Nanobody variants against PqqD

The target is coenzyme PQQ synthesis protein D (PqqD): MTNPIVSTAYRRAANAEAFEVEGQWVIMHADQYTITKLNEVGGLIWSKLGEEQTSEALVGAILDQYEITEPEAERDVDAFLTQLLQLGLIEYAG

The starting nanobody, numbered sequentially along its chain: DVQLVESGGGLVQPGGSLRLSCAASGRGVSSYSLGWFRQAPGKEREFIGAIASTGFLVYYALSEKGRFTISRDNSKNTLYLQMNSLRPEDTAVYYCAALRRALLRPSDIQYWGQGTLVTVSS

This is the structural model for those sequences.
């Protein structure tokens, strides 16, 4: 008997408002009174989070657009998602 | 251990600009987010902004209204704070901080620098 591995999915937090200004995502969190600015790679990930996404799907998106090894992409995506969670800008889906 | 040393403070006229530096060193320093706080006379230490260890994001307290910019030079392990359009109320001791977490409160800070004084006065 084999249980499927359930991948963790993420989504943008409802109280995070985001705007793309001159090619840069800027995200406001009213409860924390902060503004977060993303670089190009962070912006790609954020744009994909317009829909629920697993870390594996986000890694795939990074590998499709950038010349980076899979272990590097996995590490950077994991770290970035953790930072977004800590800032309350995303939440676990499901 | 992480060590943080701020520099660049001094006297500046209102409307002027100043760039602060924070030299970071020590084991594991590249894995920490680095940020700036300040403490004006008679006030609590307040968050200015931080840059994540990944470099993918930088975040600021809304109170700064876009006058300050944080950047990081990983080749030198140096954090910068560029301050523009300075006002007398920006007079404070500015502290560099190393953050294990992306929280905004002083209680989340593992390492503090000694501080550098910025005085904005005509």
């Amino acid at each position: 008997m084999t249980n499927p591995i359930v991948s963790t999915a993420y989504r943008r937090a409802a109280n995070a408002e985001a705007f793309e200004v001159e090619g840069q995502w800027v995200i406001m969190h009213a409860d924390q009174y902060t503004i977060t600015k993303l670089n190009e790679v962070g912006g790609l990930i954020w744009s994909k989070l317009g829909e629920e996404q697993t870390s594996e799907a986000l890694v795939g998106a990074i590998l499709d657009q950038y010349e980076i090894t899979e272990p590097e992409a996995e590490r950077d995506v994991d770290a970035f998602l953790t930072q977004l969670l800590q800032l309350g800008l995303i939440e676990y889906a499901g | 251990d992480v060590q943080l040393v701020e520099s660049g403070g001094g006297l500046v006229q209102p409307g002027g600009s100043l760039r602060l530096s924070c030299a970071a060193s020590g084991r594991g320093v590249s894995s920490y987010s680095l940020g700036w706080f300040r403490q004006a006379p008679g006030k609590e230490r307040e968050f200015i902004g931080a840059i994540a260890s990944t470099g993918f994001l930088v975040y600021y307290a809304l109170s700064e209204k876009g006058r300050f910019t944080i950047s990081r030079d990983n080749s030198k392990n140096t954090l910068y704070l560029q301050m523009n359009s300075l006002r007398p109320e920006d007079t404070a001791v500015y502290y560099c901080a190393a953050l294990r977490r992306a929280l905004l409160r002083p209680s989340d800070i593992q390492y503090w620098g000694q501080g550098t004084l910025v005085t904005v006065s005509s």

All structures and binding changes here are computed predictions, not laboratory measurements.

Q: With the starting nanobody as the template, is predicted binding lower or higher after Phe56→Asn + Tyr59→Ile?

A: Far lower. In the template, Phe56 lies against target Asn39, Val41, Ile45, Asp76 and Phe80, while Tyr59 meets target Thr36 and Leu87. The variant cannot be placed reliably. Lost aromatic surface is a plausible cause, though the mutations cannot be judged separately.

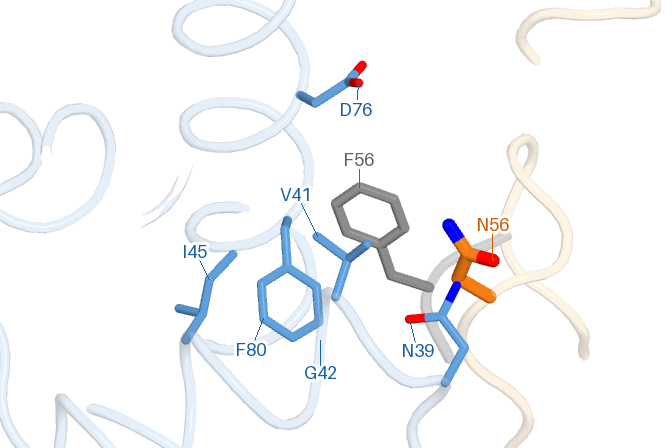
Phe56→Asn is overlaid on the template's pose near target Asn39 and Phe80, with the old side chain gray, the new one orange and target residues blue. The close-ups each come from a single predicted structure, whose polar contacts are dashed; only those that persist from model to model count as bonds in the text.

Q: Does Thr54→Tyr + Leu104→Thr sacrifice binding strength?

A: Yes, much of the predicted strength goes. Binder Thr54 touches target Ala79 and hydrogen-bonds to Gln83, and binder Leu104 rests on target Gln32 and Thr34. No dependable arrangement emerges for the variant, perhaps because tyrosine forfeits that bond or threonine offers less surface than leucine.

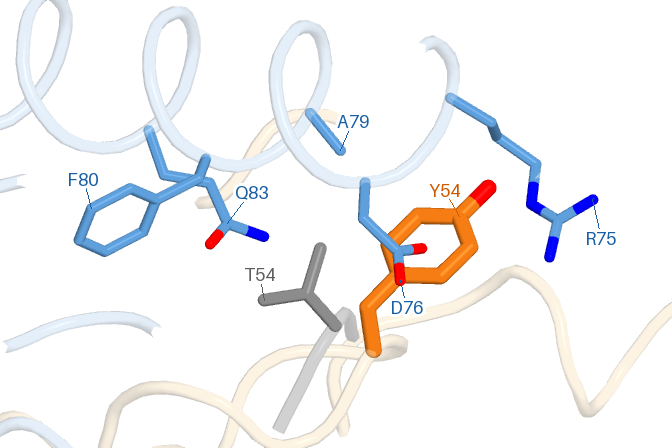
Thr54→Tyr is shown beside target Ala79, Phe80 and Gln83.

Q: What consequence does Phe56→Asp + Val58→Ala have for binding?

A: Modelled binding becomes much weaker. The nanobody shifts, and these positions trade their backbone hydrogen bonds with target Asn39 and Lys37 for glancing contacts with Tyr33 and Ile35. Contacts with target Ala79 and Gln83 also disappear. A negative charge probably suits neither the hydrophobic pocket that held Phe56 nor the target's Asp76.

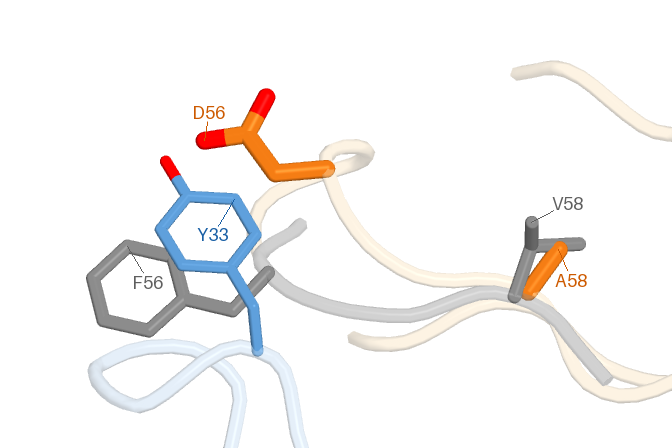
Phe56→Asp + Val58→Ala is shown near target Tyr33, with the template laid onto the new pose.

Q: If Phe56→Ile were the only difference from the template, would binding remain the same?

A: No, it is predicted to fall sharply. Isoleucine keeps the backbone bond to target Asn39 and still touches Phe80, but misses Val41, Ile45 and Asp76. Binder residues 52 to 54 also lose contacts with target Ala79 and Gln83. Being hydrophobic seems insufficient here without the reach or shape to match.

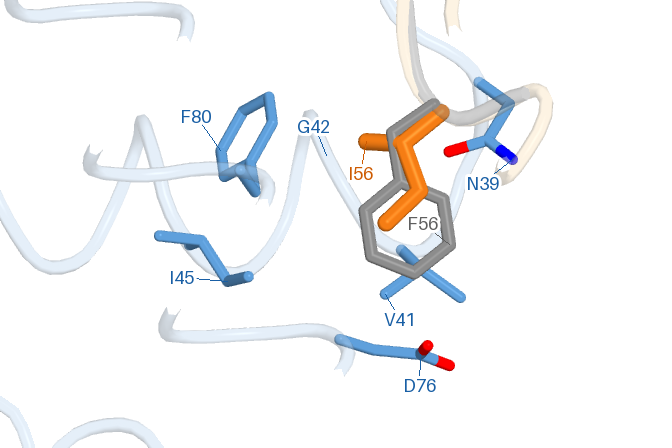
Phe56→Ile is shown among target Asn39, Val41, Ile45, Asp76 and Phe80.

Q: Is the Tyr59→Ala variant predicted to bind more strongly?

A: No, it appears far weaker, with no trustworthy placement. This single mutation suggests that the tyrosine's contact with target Thr36 and Leu87 provides support that a methyl group cannot.

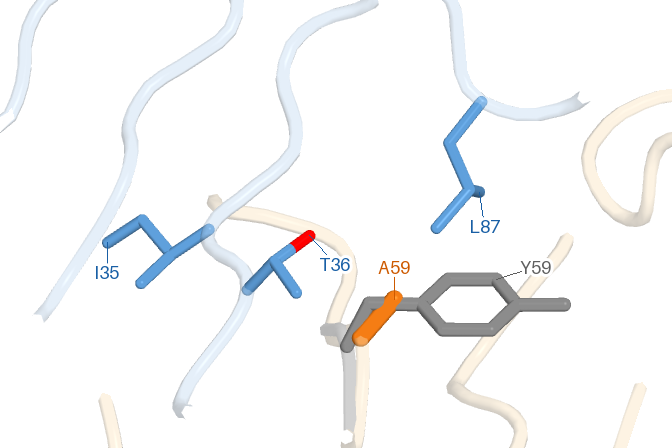
Tyr59→Ala is shown beside target Ile35, Thr36 and Leu87.

Q: Could you tell me whether Ser53→Met + Val58→Tyr is likely to hurt the interaction?

A: Yes, it is expected to hurt. Methionine only grazes target Gln83, to which the serine hydrogen-bonds. Binder Tyr58 keeps the backbone bond with target Lys37 but loses valine's close fit against it. Either loss could be responsible.

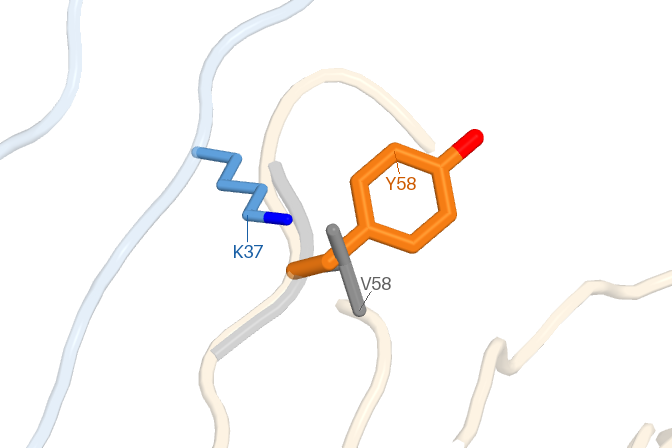
Val58→Tyr is shown next to target Lys37.

Q: Is predicted binding lower or higher after Phe56→Tyr + Leu57→Trp?

A: Much lower. In the template, Leu57 nestles among target Thr36, Leu38, Phe80, Leu84 and Leu87, beside the pocket holding binder Phe56. Tryptophan may be too bulky there, or tyrosine's hydroxyl hard to bury, but the variant's position is too uncertain to tell.

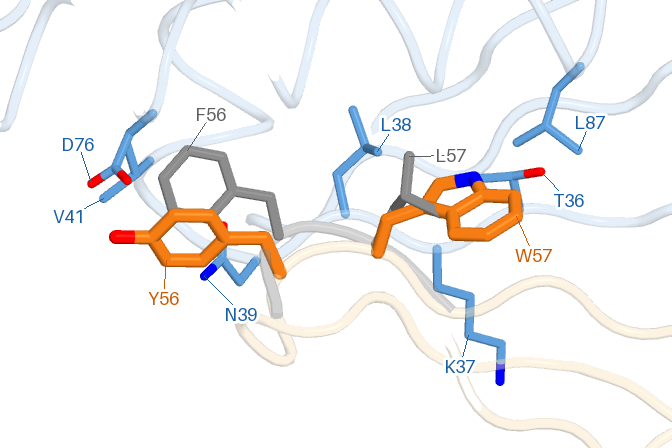
Phe56→Tyr + Leu57→Trp is overlaid on the template's pose near target Leu38, Asn39, Asp76 and Leu87.

Q: Does Gly55→Pro + Tyr59→Ala sacrifice binding strength?

A: Yes, the predicted loss is large, and no convincing complex forms. Proline could disturb the backbone hydrogen bond from binder Gly55 to target Asn39. However, Tyr59→Ala is very damaging alone, so proline's share is unknown.

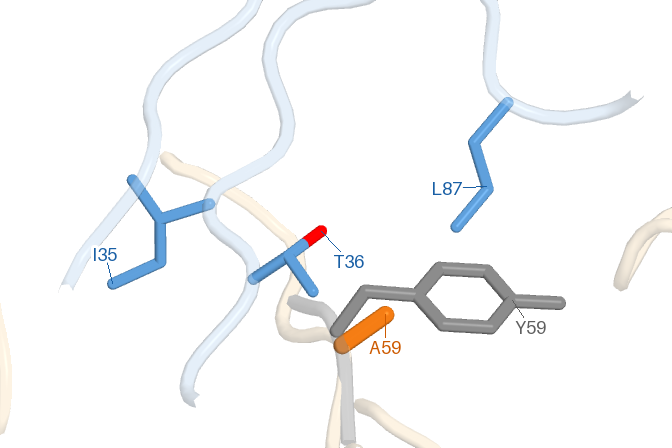
The Tyr59→Ala mutation of this pair is shown with target Ile35, Thr36 and Leu87.

Q: What does Phe56→Trp + Pro106→Ala do to binding?

A: Predicted binding becomes stronger, and this variant is the new template. Tryptophan retains phenylalanine's contacts and also reaches target Val77. Binder Ser33 gains a hydrogen bond to target Gln83, while binder residues 52 to 54 lose contacts with that helix. Position 106 has no lasting contact either way, so a better-filled pocket is the likelier explanation, although neither mutation is tested alone.

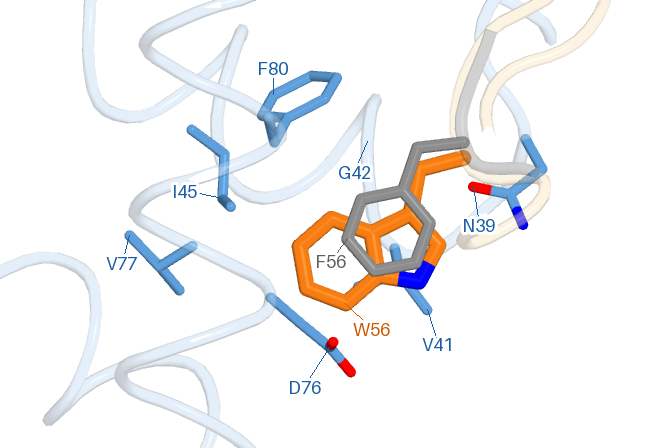
Phe56→Trp is shown among target Val41, Ile45, Val77 and Phe80.

Q: With Trp56→His as the only difference from the template, would binding stay the same?

A: No, computed binding drops steeply, and the nanobody has no settled position. Histidine is aromatic but smaller and more polar, presumably a poor match for target Val41, Ile45, Val77 and Phe80.

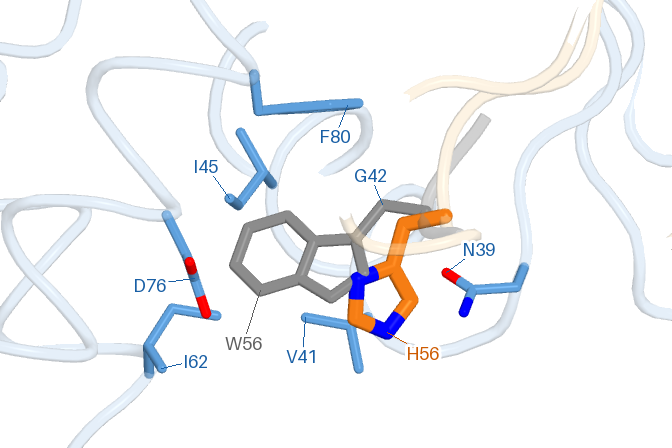
Trp56→His is overlaid on the template's pose near target Val41, Ile45 and Phe80.

Q: Is the Leu104→Met + Ile109→Val variant predicted to bind more strongly?

A: Yes, and both mutations join the template. Methionine touches target Thr34 as leucine does, and binder position 109 has no consistent contact before or after. Elsewhere, binder Leu57 picks up contacts with target Leu84 and Leu87. The benefit may be indirect, since contacts at the mutated sites do not explain it.

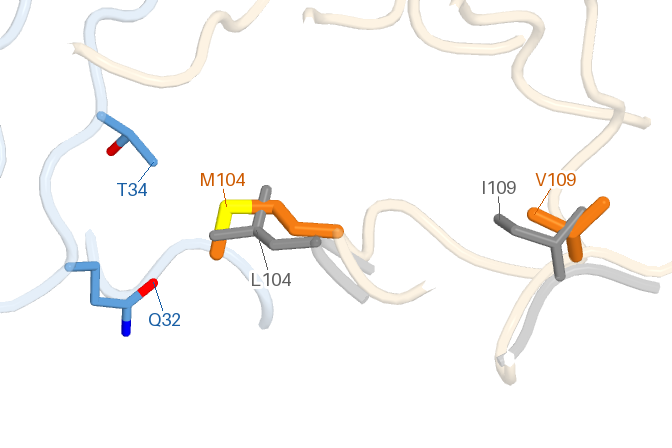
Leu104→Met + Ile109→Val is shown with target Gln32 and Thr34.

Q: Would you expect Leu103→Ser to hurt the interaction?

A: No, it is predicted to help, and the template takes it on. This CDR3 leucine has no steady partner on the target, and serine merely brushes target Leu87. Binder Ala102 gains contact with that same residue, while binder Gly55 loses its bond to target Asn39. The smaller side chain may let CDR3 settle closer.

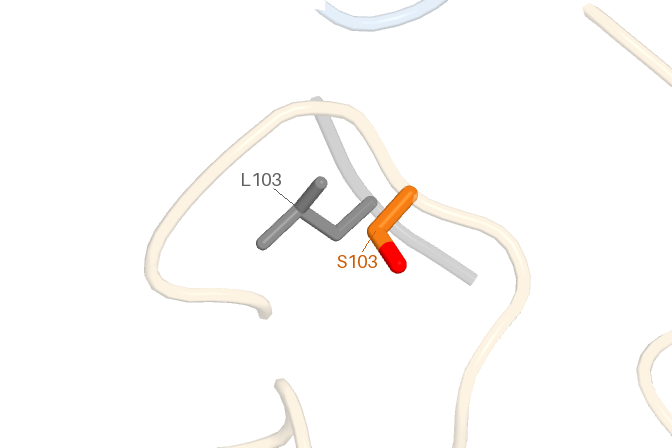
Leu103→Ser is shown with no target residue near enough to draw.

Q: Is modelled binding lower or higher after Leu57→Tyr + Arg101→Asn?

A: Lower. Tyrosine gains a hydrogen bond to target Gln83 but gives up Leu38 and Leu84. Binder residues 52 to 54 lose contacts, although Gly55 regains its bond to target Asn39. Either residue at binder position 101 touches target Gln86, which points tentatively to a poorer hydrophobic fit at 57.

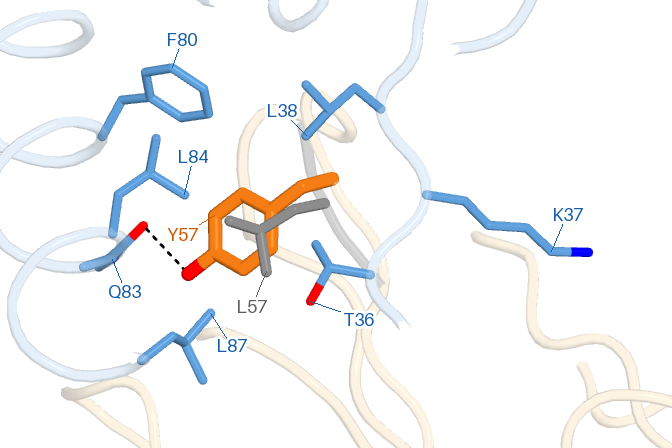
Leu57→Tyr is shown among target Leu38, Phe80, Gln83, Leu84 and Leu87.

Q: Does Thr54→Phe + Trp56→Met sacrifice binding strength?

A: No, predicted strength is roughly preserved, and the template stays as it is. Methionine keeps target Asn39, Asp76 and Phe80 but loses Val41, Ile45 and Val77. Phenylalanine lies against target Arg75 and Ala79 and lacks threonine's bond to Gln83, which gains one from the backbone of binder Ser53. The new contacts may offset the emptier pocket.

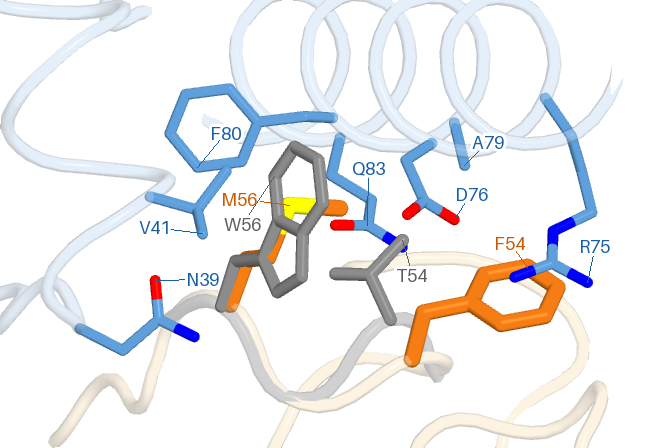
Thr54→Phe + Trp56→Met is shown with target Asn39, Arg75, Ala79 and Phe80.

Q: What consequence does Trp56→Thr + Leu57→Gln have?

A: Predicted binding becomes far weaker, with no reliable docking arrangement. Both hydrophobic side chains that meet target Phe80 turn polar, probably leaving the surrounding nonpolar surface poorly covered.

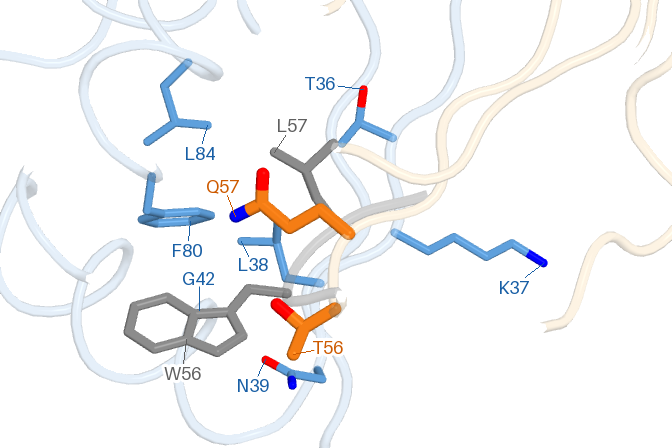
Trp56→Thr + Leu57→Gln is overlaid on the template's pose near target Leu38, Asn39, Phe80 and Leu84.

Q: If Met104→Gln were the only change, would binding remain the same?

A: Yes, it is predicted to be about the same, and the template keeps methionine. Glutamine still touches target Thr34 and replaces close contact with Gln32 by a hydrogen bond to its backbone, apparently an even trade.

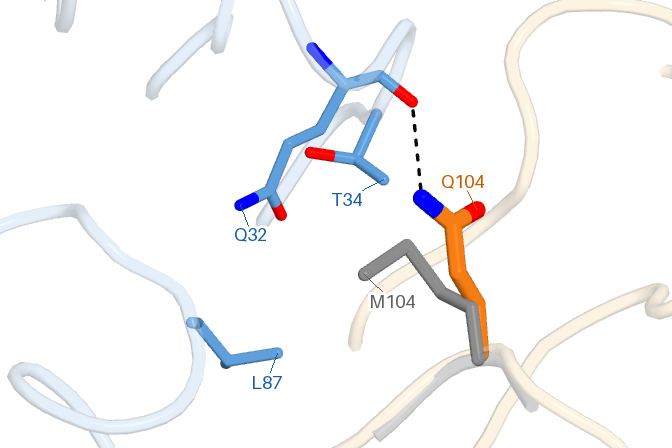
Met104→Gln is shown beside target Gln32, Thr34 and Leu87.

Q: Is the Tyr59→Phe + Met104→Phe variant predicted to bind more strongly?

A: No, it appears far weaker. Yet binder Phe59 still meets target Thr36 and Leu87, binder Phe104 still meets target Gln32 and Thr34, and binder Tyr60 adds contact with target Lys37. The contacts do not explain the drop, and neither mutation can be singled out.

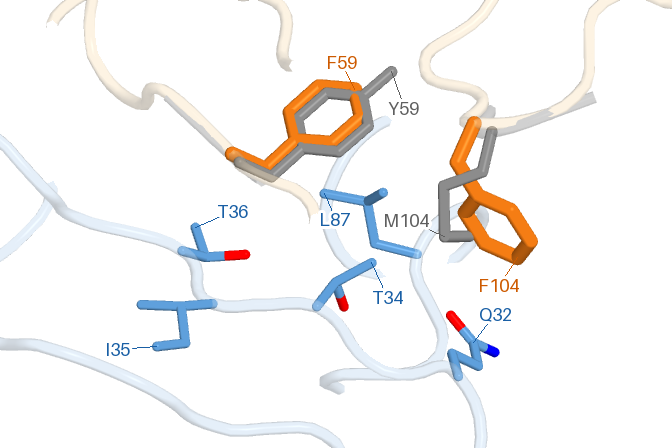
Tyr59→Phe + Met104→Phe is shown with target Gln32, Thr34, Thr36 and Leu87.

The best design carries Phe56→Trp + Leu103→Ser + Leu104→Met + Pro106→Ala + Ile109→Val and is predicted to bind far better than the start, through a confidently modelled interface: DVQLVESGGGLVQPGGSLRLSCAASGRGVSSYSLGWFRQAPGKEREFIGAIASTGWLVYYALSEKGRFTISRDNSKNTLYLQMNSLRPEDTAVYYCAALRRASMRASDVQYWGQGTLVTVSS

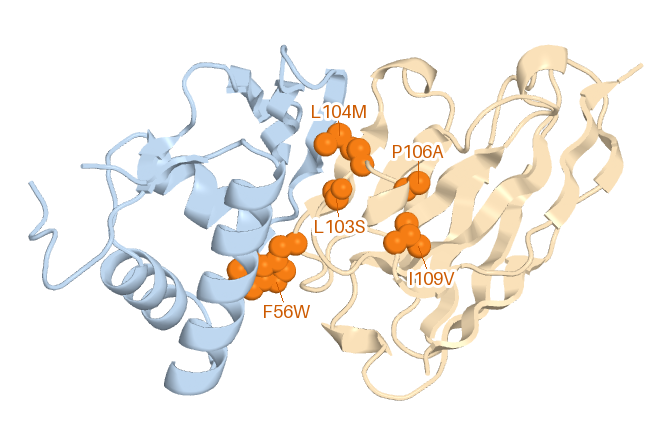
The final complex shows the target in pale blue and the binder in pale orange, with side chains that differ from the start as orange spheres.

The predictions favor a binder anchored by CDR2 and the adjoining framework, with the backbone at positions 56, 58, 60 and 62 hydrogen-bonded to target Asn39, Lys37, Ile35 and Tyr33. They favor a large hydrophobic ring at 56, tryptophan in the best design, with leucine at 57 and tyrosine at 59. Small hydroxyl side chains at binder positions 53 and 54 suit target Gln83, though phenylalanine at 54 paired with methionine at 56 is tolerated. In CDR3, they favor serine over leucine at 103 and a flexible methionine or glutamine at 104.

The clearest things to avoid are isoleucine or histidine at 56 and alanine at 59. On the less direct evidence of paired mutations, the predictions also discourage small polar or charged residues at 56, aromatic or polar residues at 57, and phenylalanine at both 59 and 104.